# A nanobody against a bacterial DNA polymerase beta domain protein

A lone histidine sits among acidic side chains, near a stretch of hydrophobic surface, at this site on a bacterial DNA polymerase beta domain protein region.

Target sequence: MLTQEQILSLLRRNKAYLCHEYGVKTIGIFGSYAKGCATEESDVDVLVEFERPIGFRFVEFAEYLEKLLGRHVDVLTPAGVQGIRMAAVAMDIAGSVVCV

Starting nanobody: QVQLQESGGGLVQAGGSLRLSCAASGQTSSIRKMGWFRQAPGKEREFVALILLRYGITYYADSVQGRFTISRDNAETTVYLQMNSLKPEDTAVYYCAAKDRGRISSNGGFSYWGQGTQVTVSS

Here is the predicted structure of the unmutated complex.
Amino acid sequence: MLTQEQILSLLRRNKAYLCHEYGVKTIGIFGSYAKGCATEESDVDVLVEFERPIGFRFVEFAEYLEKLLGRHVDVLTPAGVQGIRMAAVAMDIAGSVVCV
Amino acid sequence: QVQLQESGGGLVQAGGSLRLSCAASGQTSSIRKMGWFRQAPGKEREFVALILLRYGITYYADSVQGRFTISRDNAETTVYLQMNSLKPEDTAVYYCAAKDRGRISSNGGFSYWGQGTQVTVSS
């Protein structure tokens, strides 16, 4: 089973590449893996700040992370989180982020 | 297992509008994102729009930003693509795609694809 420690290790080891290739400024996880309640069916939820808008490469970036982690990945940005209609969901995300 | 069925394609004059629908059926409770891709003759399939179903967050290709809107029916797993200010360059077969939660077994990407619906924009 994939663990939080393994996810953070994979992201940490690849951070230089993510920064150079995709303009990643900061990256962290949230959701079940960050809270310690993930299962074999859990997705990896990532919060990413880009140095500049990533544009059409967003799908490519998400697929790169999915290949790296072997799991479905939802990628959110700070702007995306601010757009979430349910404040409780946005606050839960902000409160659970584990940065790399 | 999930099946996707697109509808709403057709012929429209430049500047016009169309609304595409993608109905998902089968074991849809595990779907985490849905999106639209398109392929024009002689071109590679390209991303158009995506919605993250858990969060309602949407993403768009630069070429359609401000003209196309992806949305969903909260009661069912159906997504829509509202296409406004259509241009001849939007002519393509439009495909709906969906991605399940959890473990992947390949290079990532979308797990389910529809058969496509033709959109033709005349000048």
């Amino acid at each position: 089973m994939l663990t939080q420690e393994q996810i953070l290790s994979l992201l940490r080891r690849n951070k230089a590449y993510l920064c150079h290739e995709y303009g990643v400024k900061t990256i962290g996880i949230f959701g079940s893996y960050a809270k310690g309640c993930a299962t074999e069916e859990s997705d990896v939820d990532v919060l990413v700040e880009f140095e500049r808008p990533i544009g059409f490469r967003f799908v490519e970036f998400a697929e790169y992370l999915e290949k790296l982690l072997g799991r479905h990945v939802d990628v959110l940005t700070p702007a995306g989180v601010q757009g979430i209609r349910m404040a409780a969901v946005a606050m839960d995300i902000a409160g659970s982020v584990v940065c790399v | 297992q999930v099946q996707l069925q697109e509808s709403g394609g057709g012929l429209v004059q430049a500047g016009g509008s169309l609304r595409l629908s993608c109905a998902a059926s089968g074991q849809t409770s595990s779907i985490r994102k849905m999106g639209w891709f398109r392929q024009a003759p002689g071109k590679e399939r390209e991303f158009v729009a995506l919605i993250l179903l858990r969060y309602g967050i949407t993403y768009y290709a630069d070429s359609v930003q401000g003209r196309f809107t992806i949305s969903r029916d909260n009661a069912e797993t159906t997504v829509y693509l509202q296409m406004n200010s259509l241009k001849p360059e939007d002519t393509a077969v439009y495909y709906c795609a969906a991605k399940d939660r959890g473990r992947i077994s390949s290079n990532g990407g979308f797990s389910y694809w529809g058969q496509g619906t033709q959109v033709t924009v005349s000048s």

Every structure and change in binding described here comes from computation, with nothing measured at the bench. Residues are numbered sequentially along each chain, not by an antibody scheme.

## CDR1 and CDR3 beside the target helix

The binder's Arg103 grazes the target's Glu40, Gly70 and Arg71, and its Asn107 just reaches Lys67. What follows from R103A with N107E?

The pair is expected to hurt, so the start remains the running best. The variant cannot be placed reliably on the target. Both mutations make the binder more negative, which may suit this acidic site poorly.

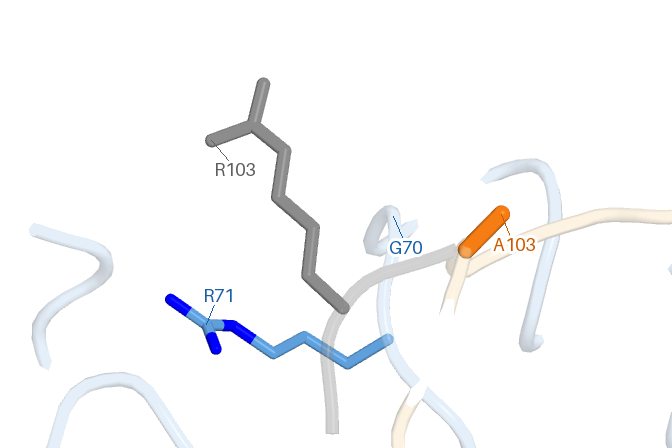
R103A overlaid on the earlier pose near Gly70 and Arg71, with the old side chain gray, the new one orange and target residues blue. In every panel, a dashed line is a polar contact in that particular model; the text goes by what most predictions agree on, which may be fewer bonds.

Binder Lys33 forms a salt bridge with target Glu66, touches His72 and hydrogen-bonds to the Val73 backbone, while binder Gly109 only brushes Glu63. How do K33D and G109Y fare?

Together they are expected to help, and both are carried forward. Tyr109 lies against the target helix at Val59, Ala62, Glu63 and Glu66, and binder Phe110 now meets Val59. Asp33 sits near the like-charged target Asp74. The new packing plausibly outweighs that repulsion, though neither mutation is tested alone.

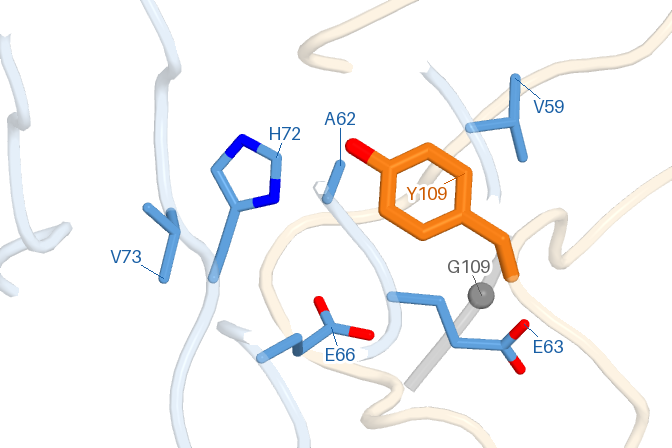
G109Y beside target Val59, Ala62, Glu63 and Glu66.

## CDR2 along the target strands

Binder Ile57 rests on target Leu76, Gly80 and Ile84. What does I57A do?

This mutation is expected to help and joins the running best. Ala57 touches only Gly80, but binder Tyr55 now reaches target Ile93. Less bulk may let the loop settle more comfortably.

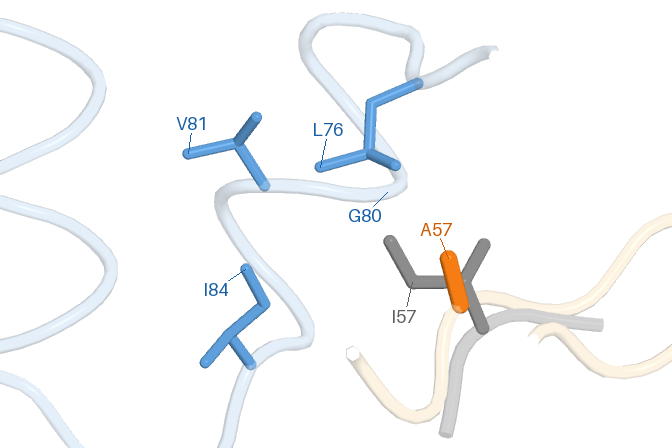
I57A with target Leu76, Gly80 and Ile84.

Binder Tyr59 leans on target Phe58 and hydrogen-bonds to the Val75 backbone. Binder Arg101 bonds to the Glu41 backbone, touches Glu41 and His72, and pairs with Asp43. What about Y59I with R101K?

The combination is expected to hurt and is dropped. Ile59 keeps Phe58 but loses the hydrogen bond, while Lys101 makes its salt bridge with Glu41 instead of Asp43. Either change could be responsible.

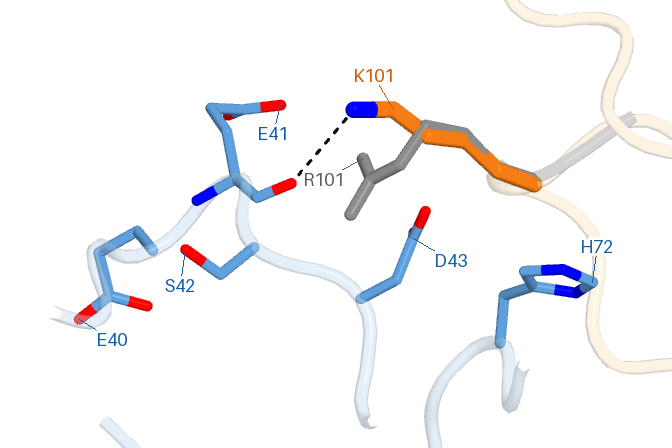
R101K near target Glu41, Asp43 and His72.

Binder Arg54 forms salt bridges with target Asp43, Asp45 and Asp74. How does R54N compare?

Predicted binding is about the same, and Arg54 stays. Asn54 trades those bridges for a hydrogen bond to Asp74. Charge pairs may gain little here once the cost of shedding water is paid.

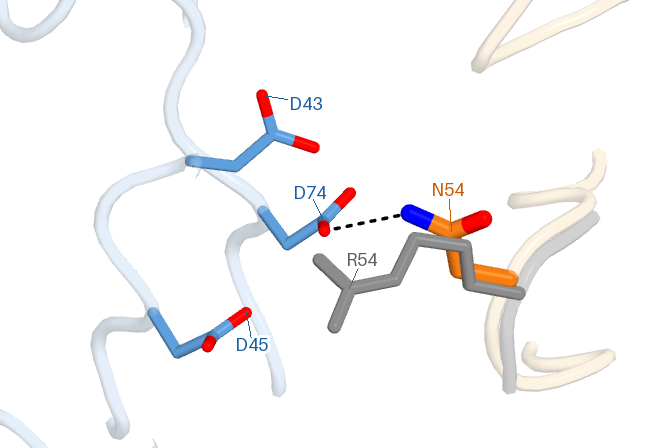
R54N with target Asp43, Asp45 and Asp74.

Binder Ala57 contacts target Gly80. What is the effect of A57F?

It is expected to hurt, so alanine is retained. The ring reaches target Phe58, Leu76, Thr77 and Gly80, yet binder Tyr109 loses its backbone hydrogen bond to Glu63. Alanine outranks both larger residues, suggesting that bulk here disturbs the fit elsewhere.

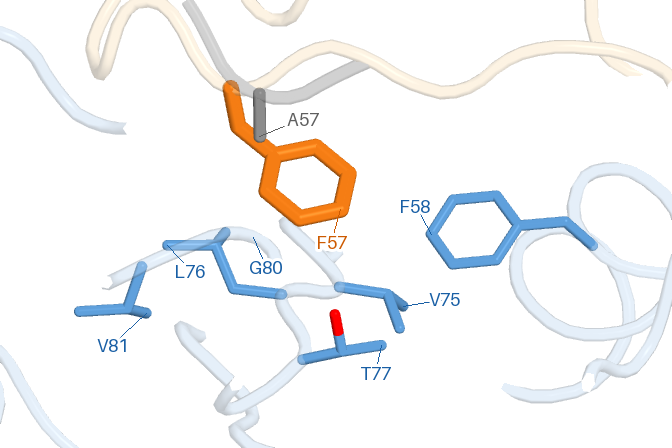
A57F among target Phe58, Leu76, Thr77 and Gly80.

## The acidic patch and its neighbours

Binder Arg32 pairs with target Asp43 and lies against His72. Where does R32N leave the design?

The swap is expected to hurt and is set aside. Asn32 hydrogen-bonds to both residues and still touches His72, but the salt bridge goes, as does the packing of binder Arg101 against Glu41. Charge or reach seems to matter more here than at position 54.

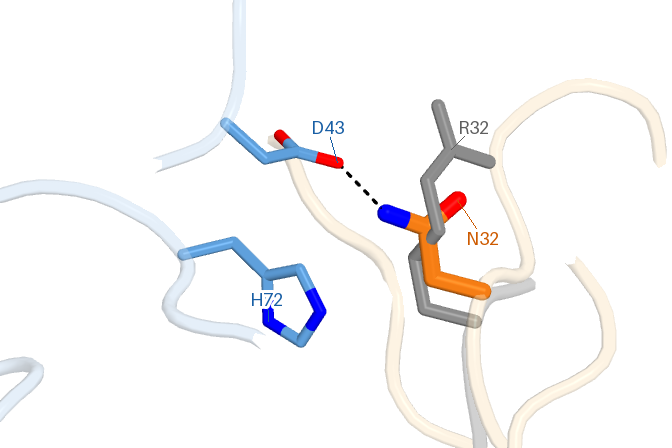
R32N beside target Asp43 and His72.

Binder Tyr55 nestles among target Phe30, Asp74, Leu76, Ile84 and Ile93 and hydrogen-bonds to Asp45, while binder Lys99 pairs with Glu66. What comes of Y55F with K99R?

This variant is expected to hurt greatly. Phe55 keeps most of the packing but cannot bond to Asp45. Arg99 adds interactions with Asp74 and the Val73 backbone, while binder Phe47 and Arg101 lose packing. The missing hydroxyl is a plausible cause, but so is rearrangement around the larger arginine.

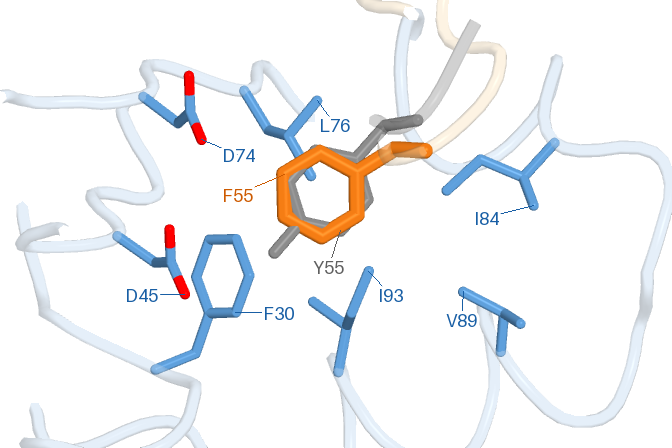
Y55F with target Phe30, Asp45, Asp74, Leu76 and Ile93.

Binder Arg101 engages target Glu41, Asp43 and His72, and binder Tyr109 covers the helix from Val59 to Glu66. How does R101L with Y109S turn out?

These mutations are expected to hurt, and neither is kept. Leu101 scarcely reaches Glu41 and Asp43, Ser109 contacts only Glu63, and binder Phe110 leaves Val59. Lost charge pairing and lost helix coverage could each contribute.

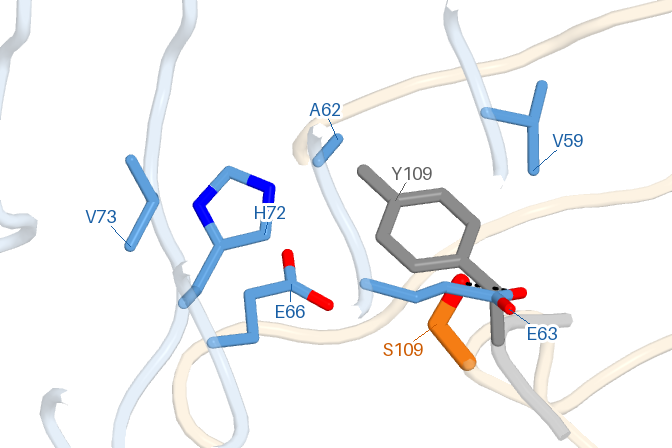
Y109S near target Val59, Ala62, Glu63 and Glu66.

Binder Arg54 pairs with the target's aspartates, while Tyr55 bonds to Asp45 and sits against Phe30, Leu76 and their neighbours. What happens with R54H and Y55V?

The change is expected to hurt badly. No dependable bound arrangement emerges, so new contacts cannot be read. Since position 54 tolerates asparagine, suspicion falls on losing the tyrosine, although His54 is not tested alone.

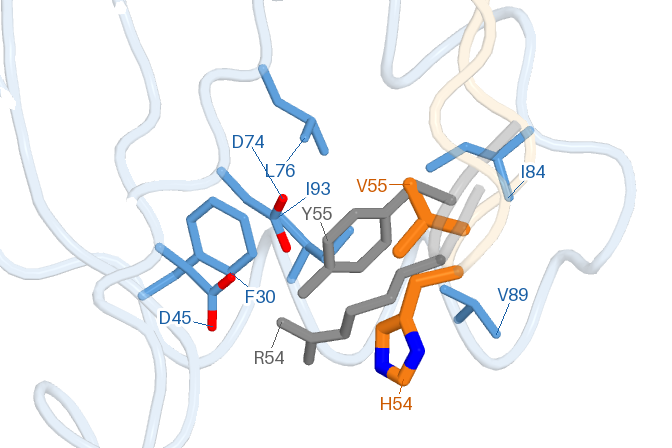
Y55V and R54H with target Phe30, Asp45, Asp74 and Leu76.

## Around target Phe58 and Asp74

Binder Leu50 touches target Phe58. What does L50V bring?

Valine is expected to help and enters the running best. It still meets Phe58, which binder Leu52 now also touches, and binder Tyr59 gains target Ile54. The shorter side chain probably lets its neighbours close in.

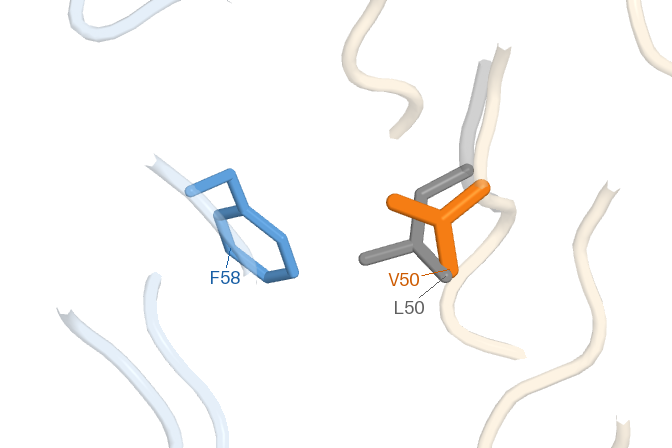
L50V next to target Phe58.

Binder Tyr59 now contacts target Ile54, Phe58 and the Val75 backbone, and binder Phe110 rests on Val59. How do Y59R and F110M compare?

They are expected to hurt severely, and the variant has no trustworthy placement. Removing both aromatic rings may undermine the hydrophobic part of the interface, but their shares cannot be separated.

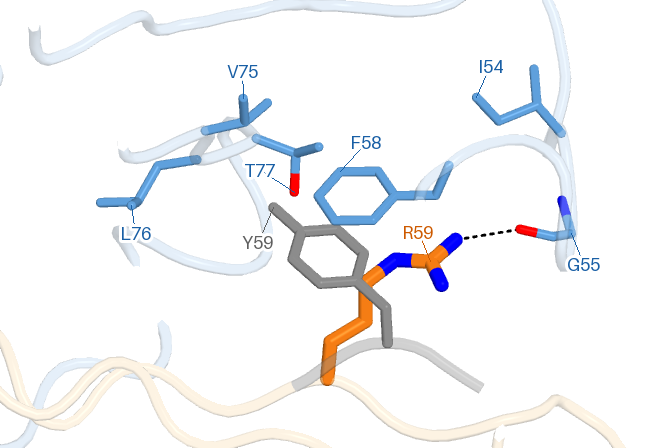
Y59R with target Ile54, Phe58 and Val75.

What if Y59L alone replaces that tyrosine, with its contacts to target Ile54, Phe58 and Val75?

Leucine is expected to hurt a great deal. It keeps Phe58 but loses Ile54 and the backbone hydrogen bond, and binder Arg32, Leu52 and Arg101 also lose contacts. Every variant lacking Tyr59 falls behind, suggesting that the position suits a ring with a hydroxyl.

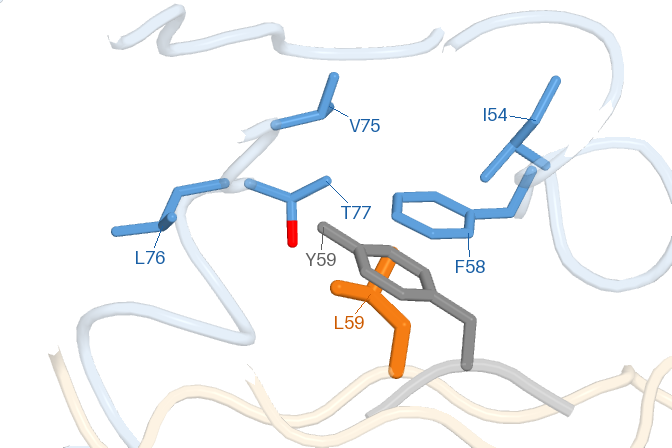
Y59L beside target Ile54, Phe58 and Val75.

In the running best, Tyr55 lies against target Phe30, Asp45, Asp74, Leu76 and Ile93, hydrogen-bonding to Asp45. What does Y55H do?

It is expected to hurt, and tyrosine stays. His55 preserves the hydrogen bond but no longer packs against Asp45 or Ile93. The smaller ring probably fills this space less well.

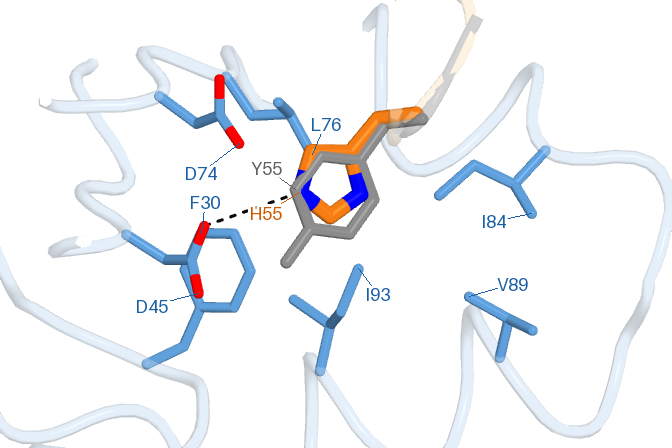
Y55H among target Phe30, Asp45, Leu76 and Ile93.

How does Y55N fare at the same spot, where tyrosine spans target Phe30, Asp45, Leu76 and Ile93?

Asparagine is expected to hurt sharply, leaving the binder's position uncertain. It can form hydrogen bonds but lacks a ring, so polarity without size and reach appears insufficient.

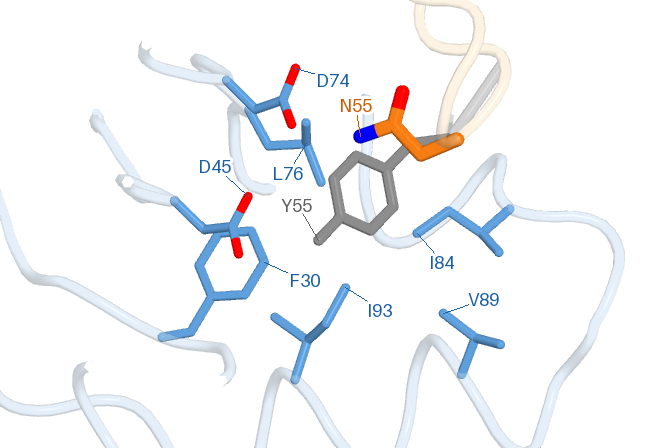
Y55N overlaid on the earlier pose near target Phe30, Asp45, Leu76 and Ile93.

Binder Leu52 sits against target Phe58 and Asp74. What follows from L52K?

This mutation is expected to hurt heavily and is not kept. Lys52 gains a salt bridge to Asp74 and touches Leu76, but leaves Phe58. Binder Tyr59 loses Ile54 and shifts its hydrogen bond from the Val75 backbone to that of Thr77. Putting a charge into this packed region likely costs more than the bridge returns.

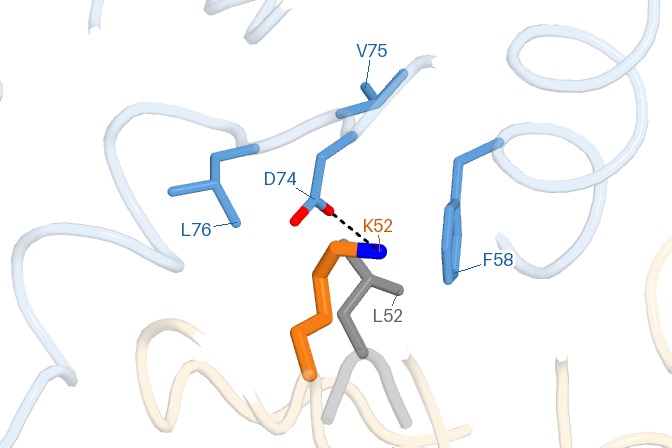
L52K with target Phe58, Asp74, Val75 and Leu76.

## The whole interface

The best design overall carries K33D, L50V, I57A and G109Y, which together are expected to help greatly relative to the start.

Final sequence: QVQLQESGGGLVQAGGSLRLSCAASGQTSSIRDMGWFRQAPGKEREFVAVILLRYGATYYADSVQGRFTISRDNAETTVYLQMNSLKPEDTAVYYCAAKDRGRISSNGYFSYWGQGTQVTVSS

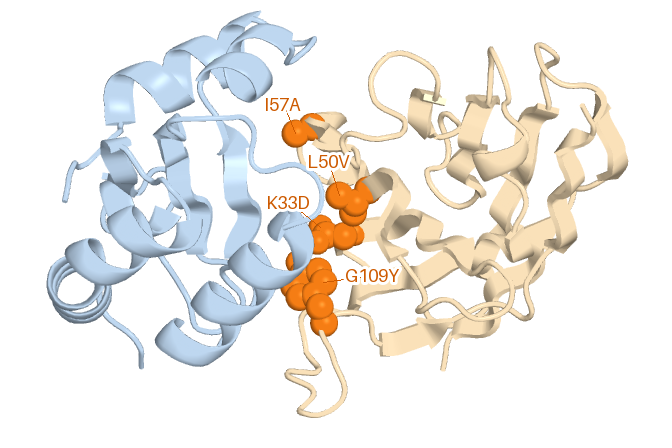
The final complex, with the target pale blue, the binder pale orange and side chains that differ from the start as orange spheres.

The predictions favor tyrosines at binder positions 55 and 59, combining ring packing with hydrogen bonds to target Asp45 and the Val75 backbone, respectively. Around them, they favor hydrophobic Leu52 and compact Val50 against target Phe58, and a small residue at 57.

Toward the acidic loop, the preference is for arginine at binder position 32 and possibly 101, while 54 also accepts asparagine. Tyr109 and Phe110 appear to suit the target helix, although that evidence comes from paired mutations.

The predictions argue against replacing Tyr55 or Tyr59, adding bulk at 57, or putting lysine at 52. An extra contact or salt bridge appears to be worth little if it unsettles the packing around it.